# Variants of a minibinder against the molybdopterin synthase sulfur carrier subunit

Target sequence: MFVNKNIVSSDGCLESERTTGEVSVKLFAGVAELAGVKELRVSVKHFTVSEVRYALGTQLPKVASLLSRSAIAVDGRYATDDEVLCSDSEIAVIPPVSGG

Starting binder sequence: SLSPAERRVLEEAIADMRWFFEKGLRPKDLIEKIGGSESEEAEKLLELLMSNLRVDIRLDLGESISEARKQEILAIFEKKFRAAAAQ

Structure prediction before any mutation:
Amino acid sequence: MFVNKNIVSSDGCLESERTTGEVSVKLFAGVAELAGVKELRVSVKHFTVSEVRYALGTQLPKVASLLSRSAIAVDGRYATDDEVLCSDSEIAVIPPVSGG
Amino acid sequence: SLSPAERRVLEEAIADMRWFFEKGLRPKDLIEKIGGSESEEAEKLLELLMSNLRVDIRLDLGESISEARKQEILAIFEKKFRAAAAQ
């Protein structure tokens, strides 16, 4: 018998277990210029930094090259692509300072 | 003197500095952390912030603003940054 009667465990950000959602992404400098906007909502299949980068580059192909060289900040700190997000995470794309 | 739209662009550029650094840091605190106002890091930071302000001017103020006026806004921002960095 495999039935678990317990309350569903809290394992951090529950949105990462769902398949679809949106996040708001702020864009700066060259990325904002190429996009023509300073912020947009990005539809994601998973709440990870890598999925945000992929989805943004797919929705706005013209920023893809610069985006690949840009840092992503989450809640005021730089994040790696494998980090998990929440739907309310503050996300920004920071292009490189020099040369790229 | 700055128009209301120009002031808003400048104020937003200043507020957005937090995304380039640790959340919640004042410009003064950040400059102290990167070695002072004359450091190579401080000059790179200023160039990044000025690049962002140039984009903000283009997106929010567009062709309604002369090139000379754009340069005035950038100069005001640079002066504020350097004054804050020199403390």
């Amino acid at each position: 018998m495999f039935v678990n009667k317990n309350i569903v465990s809290s394992d951090g950000c529950l949105e990462s277990e769902r398949t679809t959602g949106e996040v708001s992404v702020k864009l700066f400098a060259g990325v904002a210029e190429l996009a023509g906007v300073k912020e947009l909502r990005v539809s994601v299949k998973h709440f990870t930094v890598s999925e945000v980068r992929y989805a943004l580059g797919t929705q706005l192909p013209k920023v893809a090259s610069l985006l690949s060289r840009s840092a992503i900040a989450v809640d005021g700190r730089y994040a790696t692509d494998d980090e998990v997000l929440c739907s309310d995470s503050e996300i920004a794309v920071i292009p490189p300072v020099s040369g790229g | 003197s700055l128009s209301p739209a120009e002031r808003r662009v400048l104020e937003e550029a200043i507020a957005d500095m937090r995304w380039f650094f640790e959340k919640g840091l004042r410009p003064k605190d950040l400059i102290e952390k990167i070695g002072g106002s004359e450091s190579e890091e401080a000059e790179k930071l200023l160039e990044l912030l000025m690049s962002n302000l140039r984009v903000d001017i283009r997106l929010d103020l567009g062709e309604s603003i002369s090139e000379a006026r754009k340069q005035e806004i950038l100069a005001i921002f640079e002066k504020k940054f350097r004054a804050a960095a020199a403390q």

All structures and effects on binding described here are computed predictions, not measurements.

## 1. Phe21 and Leu59

Tryptophan in place of binder Phe21, together with glutamate in place of Leu59, is predicted to impair binding, so the starting design remains the baseline. Phe21, in helix 1, has no stable target contact, whereas Leu59, in helix 2, rests against target Ala32, Gly36 and Lys38. The variant cannot be placed reliably on the target. Charging a hydrophobic contact may be responsible, but the two changes cannot be separated.

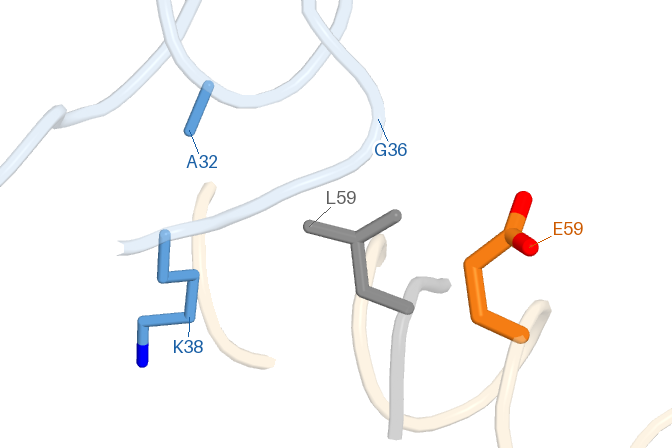
Glutamate in place of binder Leu59 near target Ala32, Gly36 and Lys38, with the old side chain gray, the new one orange and target residues blue. The close-ups each come from a single predicted structure, whose polar contacts are dashed; the text goes by what most predictions agree on, which may be fewer bonds.

## 2. Glu22 and Lys23

With glutamine in place of Glu22 and serine in place of Lys23, both in binder helix 1, predicted binding is essentially unchanged and the baseline stays. Neither residue at position 22 engages the target. Lys23 only grazes target Asp75, Gly76 and Glu90; the short serine sits against Asp75 and Glu90 and hydrogen-bonds to the Gly76 backbone. Binder Phe20 also reaches target Ala73, yet these additions bring no net advantage.

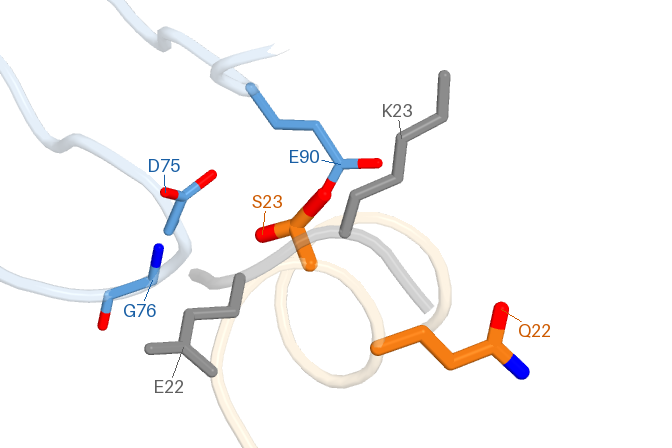
Serine in place of binder Lys23 and glutamine in place of Glu22, shown with target Asp75, Gly76 and Glu90.

## 3. Trp19

Glutamate in place of binder Trp19 is predicted to impair binding and is not kept. From helix 1, the tryptophan covers target strand residues Lys26, Phe28 and Ala92, along with Glu90. The variant's binding mode is uncertain, plausibly because glutamate removes a broad nonpolar surface and brings negative charge near target Glu90.

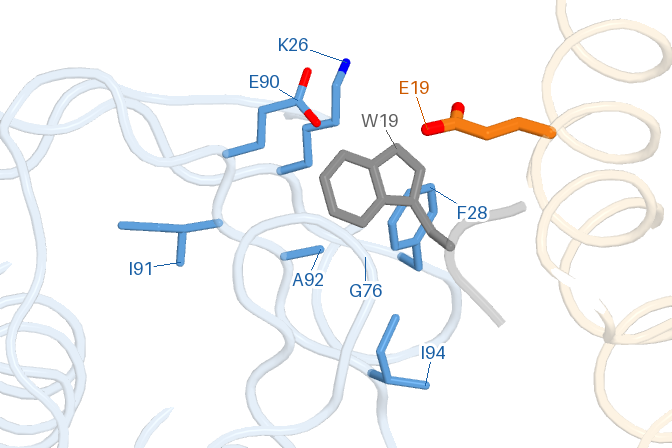
Glutamate in place of binder Trp19, overlaid on the baseline pose near target Lys26, Phe28, Glu90 and Ala92.

## 4. Glu22

Arginine in place of binder Glu22 is predicted to have little effect on binding, leaving the baseline as it is. Neither side chain holds a target contact, which probably explains why this helix 1 position tolerates a charge reversal.

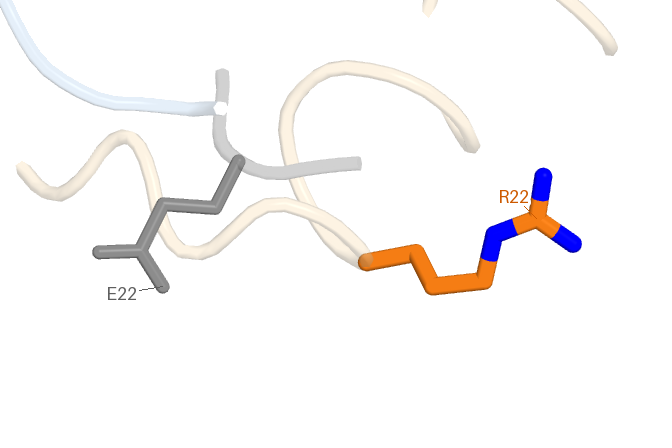
Arginine in place of binder Glu22, with no target residue close enough to be drawn.

## 5. Phe20 and Val55

The variant with tryptophan in place of binder Phe20 and isoleucine in place of Val55 is predicted to impair binding and is set aside. Phe20, in helix 1, lies against target Phe28 and Ile94, while Val55, in helix 2, meets target Ala29, Ala32 and Glu33. No dependable pose emerges. Both replacements are larger, so either could crowd a close fit.

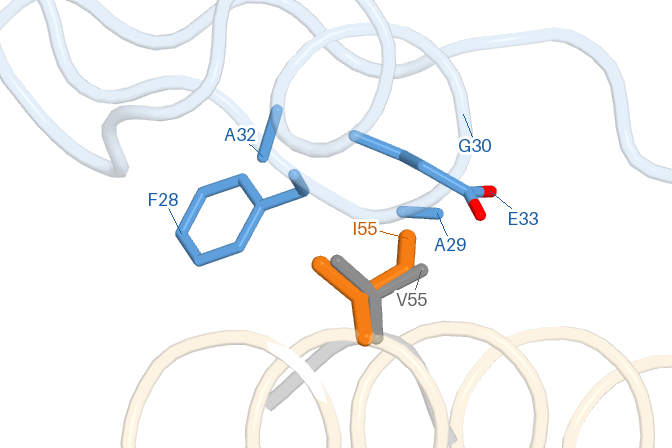
Isoleucine in place of binder Val55, overlaid on the baseline pose near target Ala29, Ala32 and Glu33.

## 6. Arg26

Lysine in place of binder Arg26 is predicted to improve binding, and this variant becomes the baseline. Arg26, in the loop between helices 1 and 2, has no persistent target contact. With lysine, the binder repositions and residue 26 forms a backbone hydrogen bond to target Tyr78. Binder Leu25 settles against target Arg77 and Tyr78, and Trp19 trades target Lys26 for Ile94. The benefit seems to come from seating the loop, although the contacts do not reveal why lysine favors this.

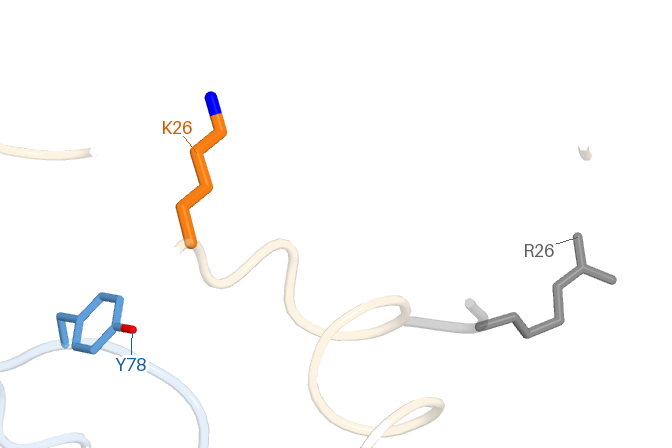
Lysine in place of binder Arg26, beside target Tyr78.

## 7. Leu59

Placed alone, arginine in place of binder Leu59 is predicted to impair binding severely; it is dropped. Leucine now contacts target Gly36, Val37 and Lys38, of which arginine retains just Lys38. Binder Asp56 gains a salt bridge to that lysine, but the loop's hydrogen bond to target Tyr78 and the contact between binder Trp19 and target Ile94 disappear. With the earlier glutamate variant, this suggests that the site prefers a nonpolar side chain to either charge.

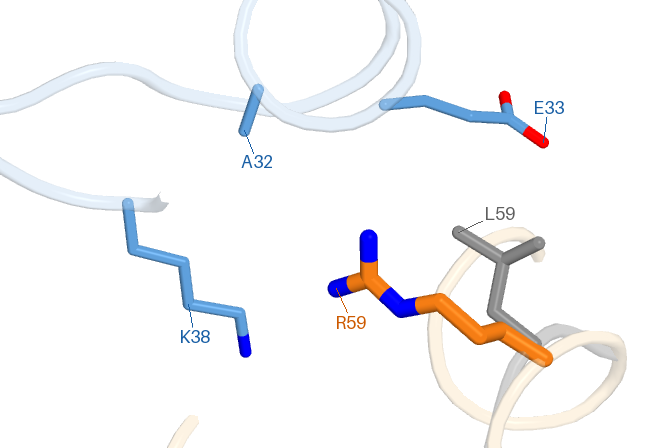
Arginine in place of binder Leu59, near target Ala32, Glu33 and Lys38.

## 8. Phe20

Leucine in place of binder Phe20 is predicted to impair binding greatly, and the baseline stands. The phenylalanine's contacts with target Phe28 and Ile94 give way to a complex with no reliable pose. Leucine is also hydrophobic, so the size and flat shape of the ring probably matter here.

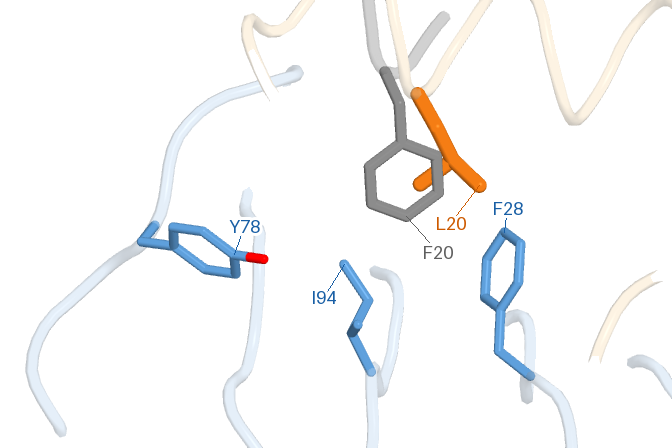
Leucine in place of binder Phe20, overlaid on the baseline pose near target Phe28, Tyr78 and Ile94.

## 9. Lys26 and Lys33

Two changes in the binder loop, glutamate in place of Lys26 and glutamine in place of Lys33, are predicted to impair binding and are not retained. Position 26 loses its backbone hydrogen bond to target Tyr78, while position 33, previously unengaged, now meets that tyrosine. In the altered pose, binder Lys23 pairs with target Glu90, but binder Pro27 leaves target Val97 and Trp19 leaves Ile94. Either change could be unseating the loop.

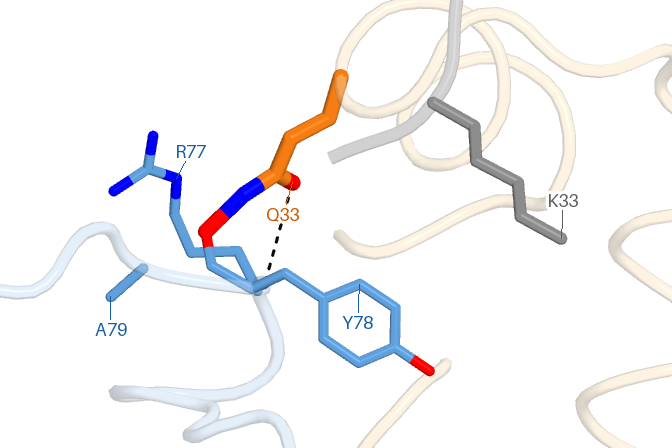
Glutamine in place of binder Lys33, near target Arg77, Tyr78 and Ala79.

## 10. Glu12

Methionine in place of binder Glu12, in helix 1, is predicted to improve binding and is carried into the baseline. Glutamate forms a salt bridge with target Lys38, which methionine merely brushes. Binder Trp19 meanwhile exchanges target Ile94 for Phe28. The contacts do not readily explain the gain, but this salt bridge appears dispensable.

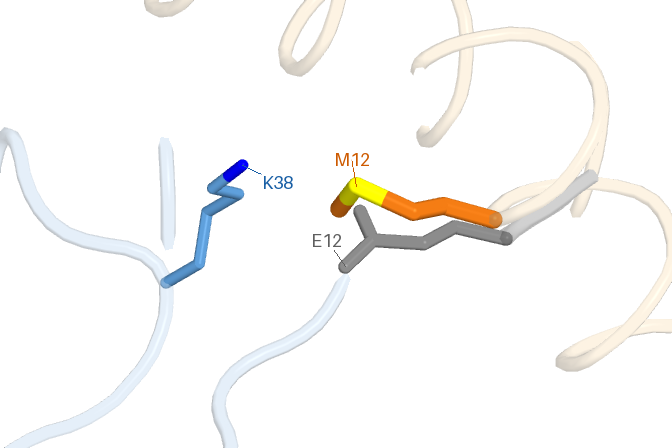
Methionine in place of binder Glu12, beside target Lys38.

## 11. Leu48

Alanine in place of binder Leu48 is predicted to impair binding sharply and is discarded. From helix 2, leucine presses against target Pro95 and Val97, whereas alanine makes only glancing contact with Tyr78, Ile94 and Val97. The binder moves, and its Trp19 leaves target Phe28 and hydrogen-bonds to Glu90. A methyl group is probably too small to hold the target's nonpolar C-terminal segment.

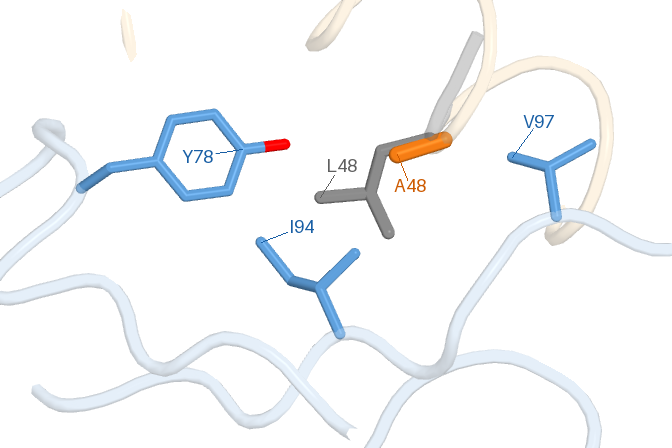
Alanine in place of binder Leu48, near target Tyr78, Ile94 and Val97.

## 12. Leu25

With glycine in place of binder Leu25, binding is predicted to be impaired, so leucine stays. This loop residue lies across target Gly76, Arg77 and Tyr78, and glycine maintains none of those contacts. The pose changes, the hydrogen bond from binder Lys26 to target Tyr78 breaks, and binder Trp19 moves from target Phe28 toward Ala73, Asp75 and Gly76. Lost packing and greater backbone flexibility may both loosen the loop.

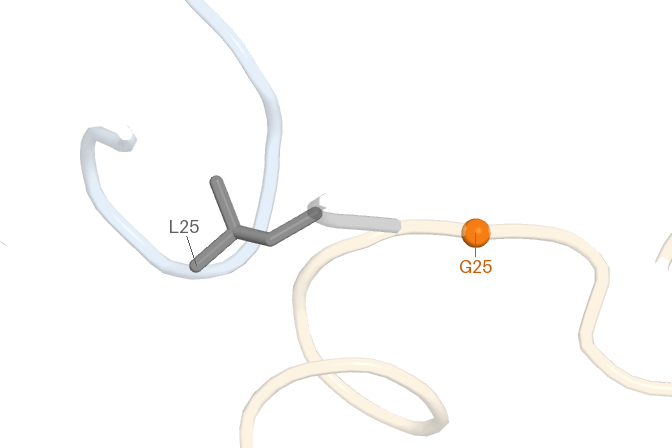
Glycine in place of binder Leu25, with no target residue close enough to be drawn.

## 13. Phe20

Asparagine in place of binder Phe20 is predicted to impair binding strongly and is not adopted. Once again the binder has no well-defined position on the target. A small polar amide is presumably a poor substitute for a ring against target Phe28 and Ile94.

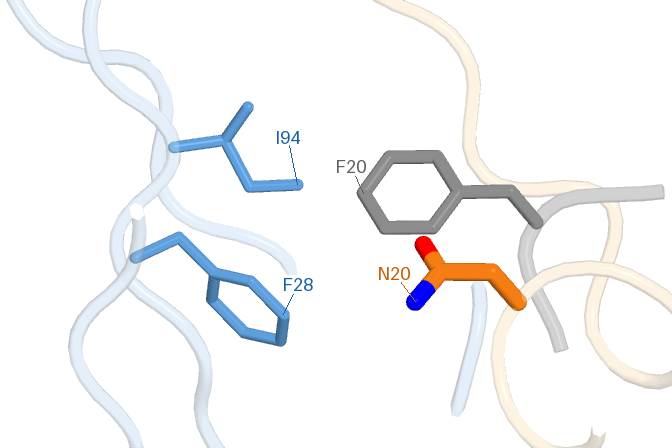
Asparagine in place of binder Phe20, near target Phe28 and Ile94.

## 14. Ile34 and Asp56

Together, threonine in place of binder Ile34 and asparagine in place of Asp56 are predicted to improve binding, and both enter the baseline. Loop position 34 has no lasting target contact in either form. In helix 2, Asp56 scarcely reaches target Lys38, while the neutral asparagine rests against it. Binder Trp19 also gains target Gly76 and Ile94. Closer packing may account for the benefit, but neither change can be credited alone.

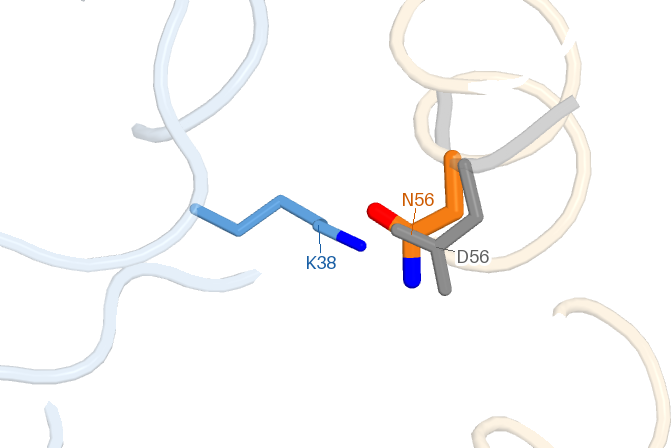
Asparagine in place of binder Asp56, beside target Lys38.

## 15. Ile31

Predicted binding is about the same with leucine in place of binder Ile31, and the baseline keeps isoleucine. Both side chains reach from the loop to target Tyr78, suggesting that this contact is indifferent to their branching.

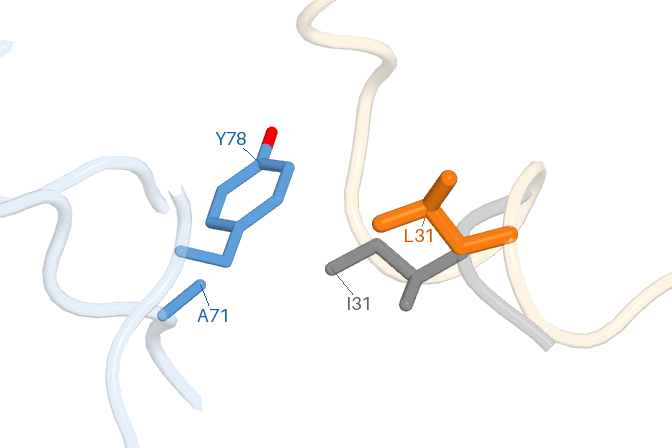
Leucine in place of binder Ile31, near target Ala71 and Tyr78.

## 16. Lys23

Arginine in place of binder Lys23 is predicted to impair binding substantially and is left out. Arginine preserves lysine's contact with target Gly76 and adds a salt bridge to Glu90. However, binder Trp19 turns from target Gly76 and Ile94 toward Glu90 and Ala92, and binder Leu59 loses target Val37. Since serine was tolerated in an earlier baseline, the bulky guanidinium group may be disturbing nearby packing.

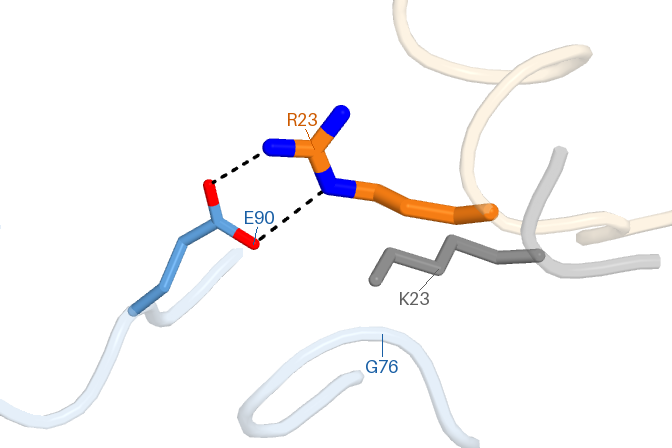
Arginine in place of binder Lys23, near target Gly76 and Glu90.

## 17. Asp60

Isoleucine in place of binder Asp60, in helix 2, is predicted to impair binding markedly; the baseline is unaltered. The salt bridge to target Lys38 vanishes with nothing to replace it. Binder Trp19, Leu48 and Asn52 also lose target Ile94, Val97 and Ala29, respectively, so this charge pair may help align the wider interface.

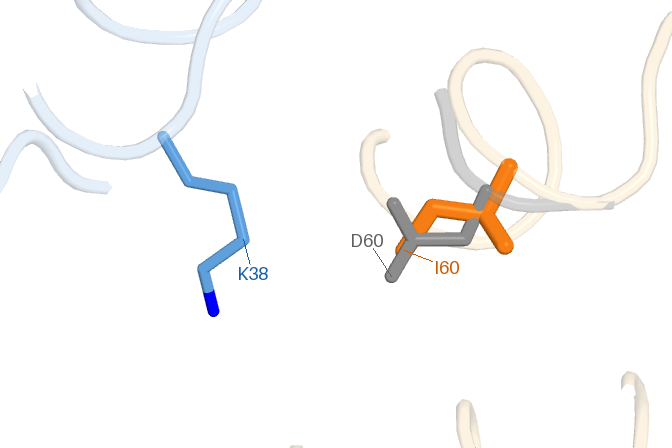
Isoleucine in place of binder Asp60, beside target Lys38.

## 18. Asp29 and Leu48

Combining methionine in place of binder Asp29 with serine in place of Leu48 is predicted to impair binding, and neither is kept. Asp29, in the loop, contacts target Pro96 and Val97 and hydrogen-bonds to the Val97 backbone; methionine does neither. Serine reduces leucine's packing against target Pro95 and Val97 to faint contacts with Tyr78, Ile94 and Val97. The binder slides, and its Phe20 loses target Phe28. Both changes remove contacts with the same target segment, so either may contribute.

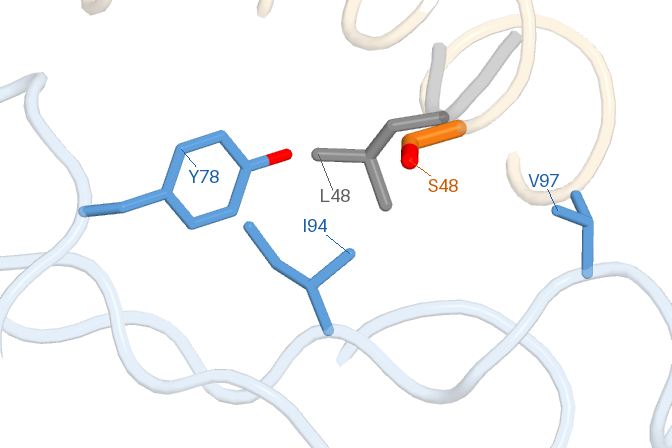
Serine in place of binder Leu48, near target Tyr78, Ile94 and Val97.

## 19. Leu48 and Ser51

Isoleucine in place of Leu48 and aspartate in place of Ser51, both in binder helix 2, are predicted to impair binding considerably and are not taken forward. Isoleucine meets target Ile94 instead of Pro95 and Val97. Ser51 only skims target Ala29, while aspartate contacts Val97 and hydrogen-bonds to Ser98. The pose is displaced, separating binder Trp19 from target Ile94 and binder Lys26 from target Tyr78. Either the altered branching or the new charge could be the cause.

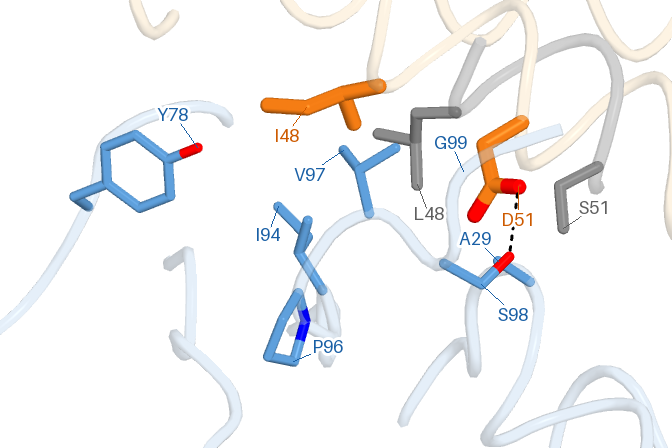
Isoleucine in place of binder Leu48 and aspartate in place of Ser51, near target Ala29, Ile94, Val97 and Ser98.

## The final design and what the target favors

The best design is variant 14, which carries methionine in place of Glu12, lysine in place of Arg26, threonine in place of Ile34 and asparagine in place of Asp56. It is predicted to bind far better than the starting design, with a confidently modelled interface.

Final binder sequence: SLSPAERRVLEMAIADMRWFFEKGLKPKDLIEKTGGSESEEAEKLLELLMSNLRVNIRLDLGESISEARKQEILAIFEKKFRAAAAQ

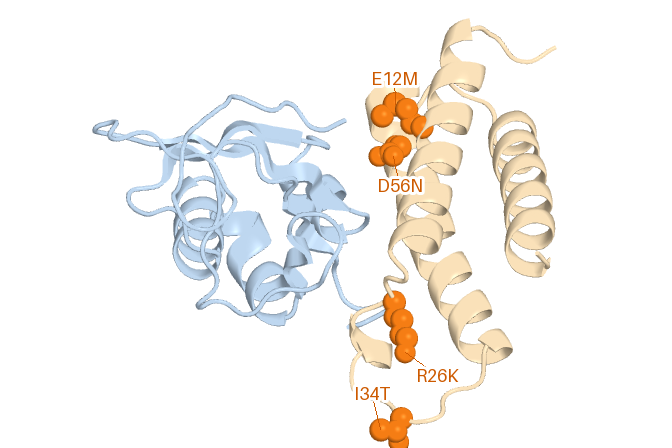
The final complex, with the target pale blue, the binder pale orange and side chains that differ from the start as orange spheres.

The predictions favor an aromatic center, with binder Phe20 against target Phe28 and Ile94, and Trp19 against Gly76 and Ile94. They also favor a binder loop seated on target Gly76 to Tyr78, using Leu25, the backbone of Lys26 and either isoleucine or leucine at position 31. The target's Pro95 to Val97 segment is held by binder Leu48, Pro27 and Asp29, and every variant replacing Leu48 fares worse.

Further along helix 2, binder Asn52 hydrogen-bonds to the backbone of target Ala29 and Arg58 pairs with Glu33, though neither is tested. Near target Lys38, the predictions favor nonpolar leucine at binder position 59 and aspartate at 60, while positions 12 and 56 need no charge. Position 22 tolerates varied polar residues.

The predictions disfavor shrinking the hydrophobic contacts, charging binder positions 19 or 59, and placing arginine at 23. A new salt bridge or hydrogen bond does not appear to compensate for disturbed packing elsewhere.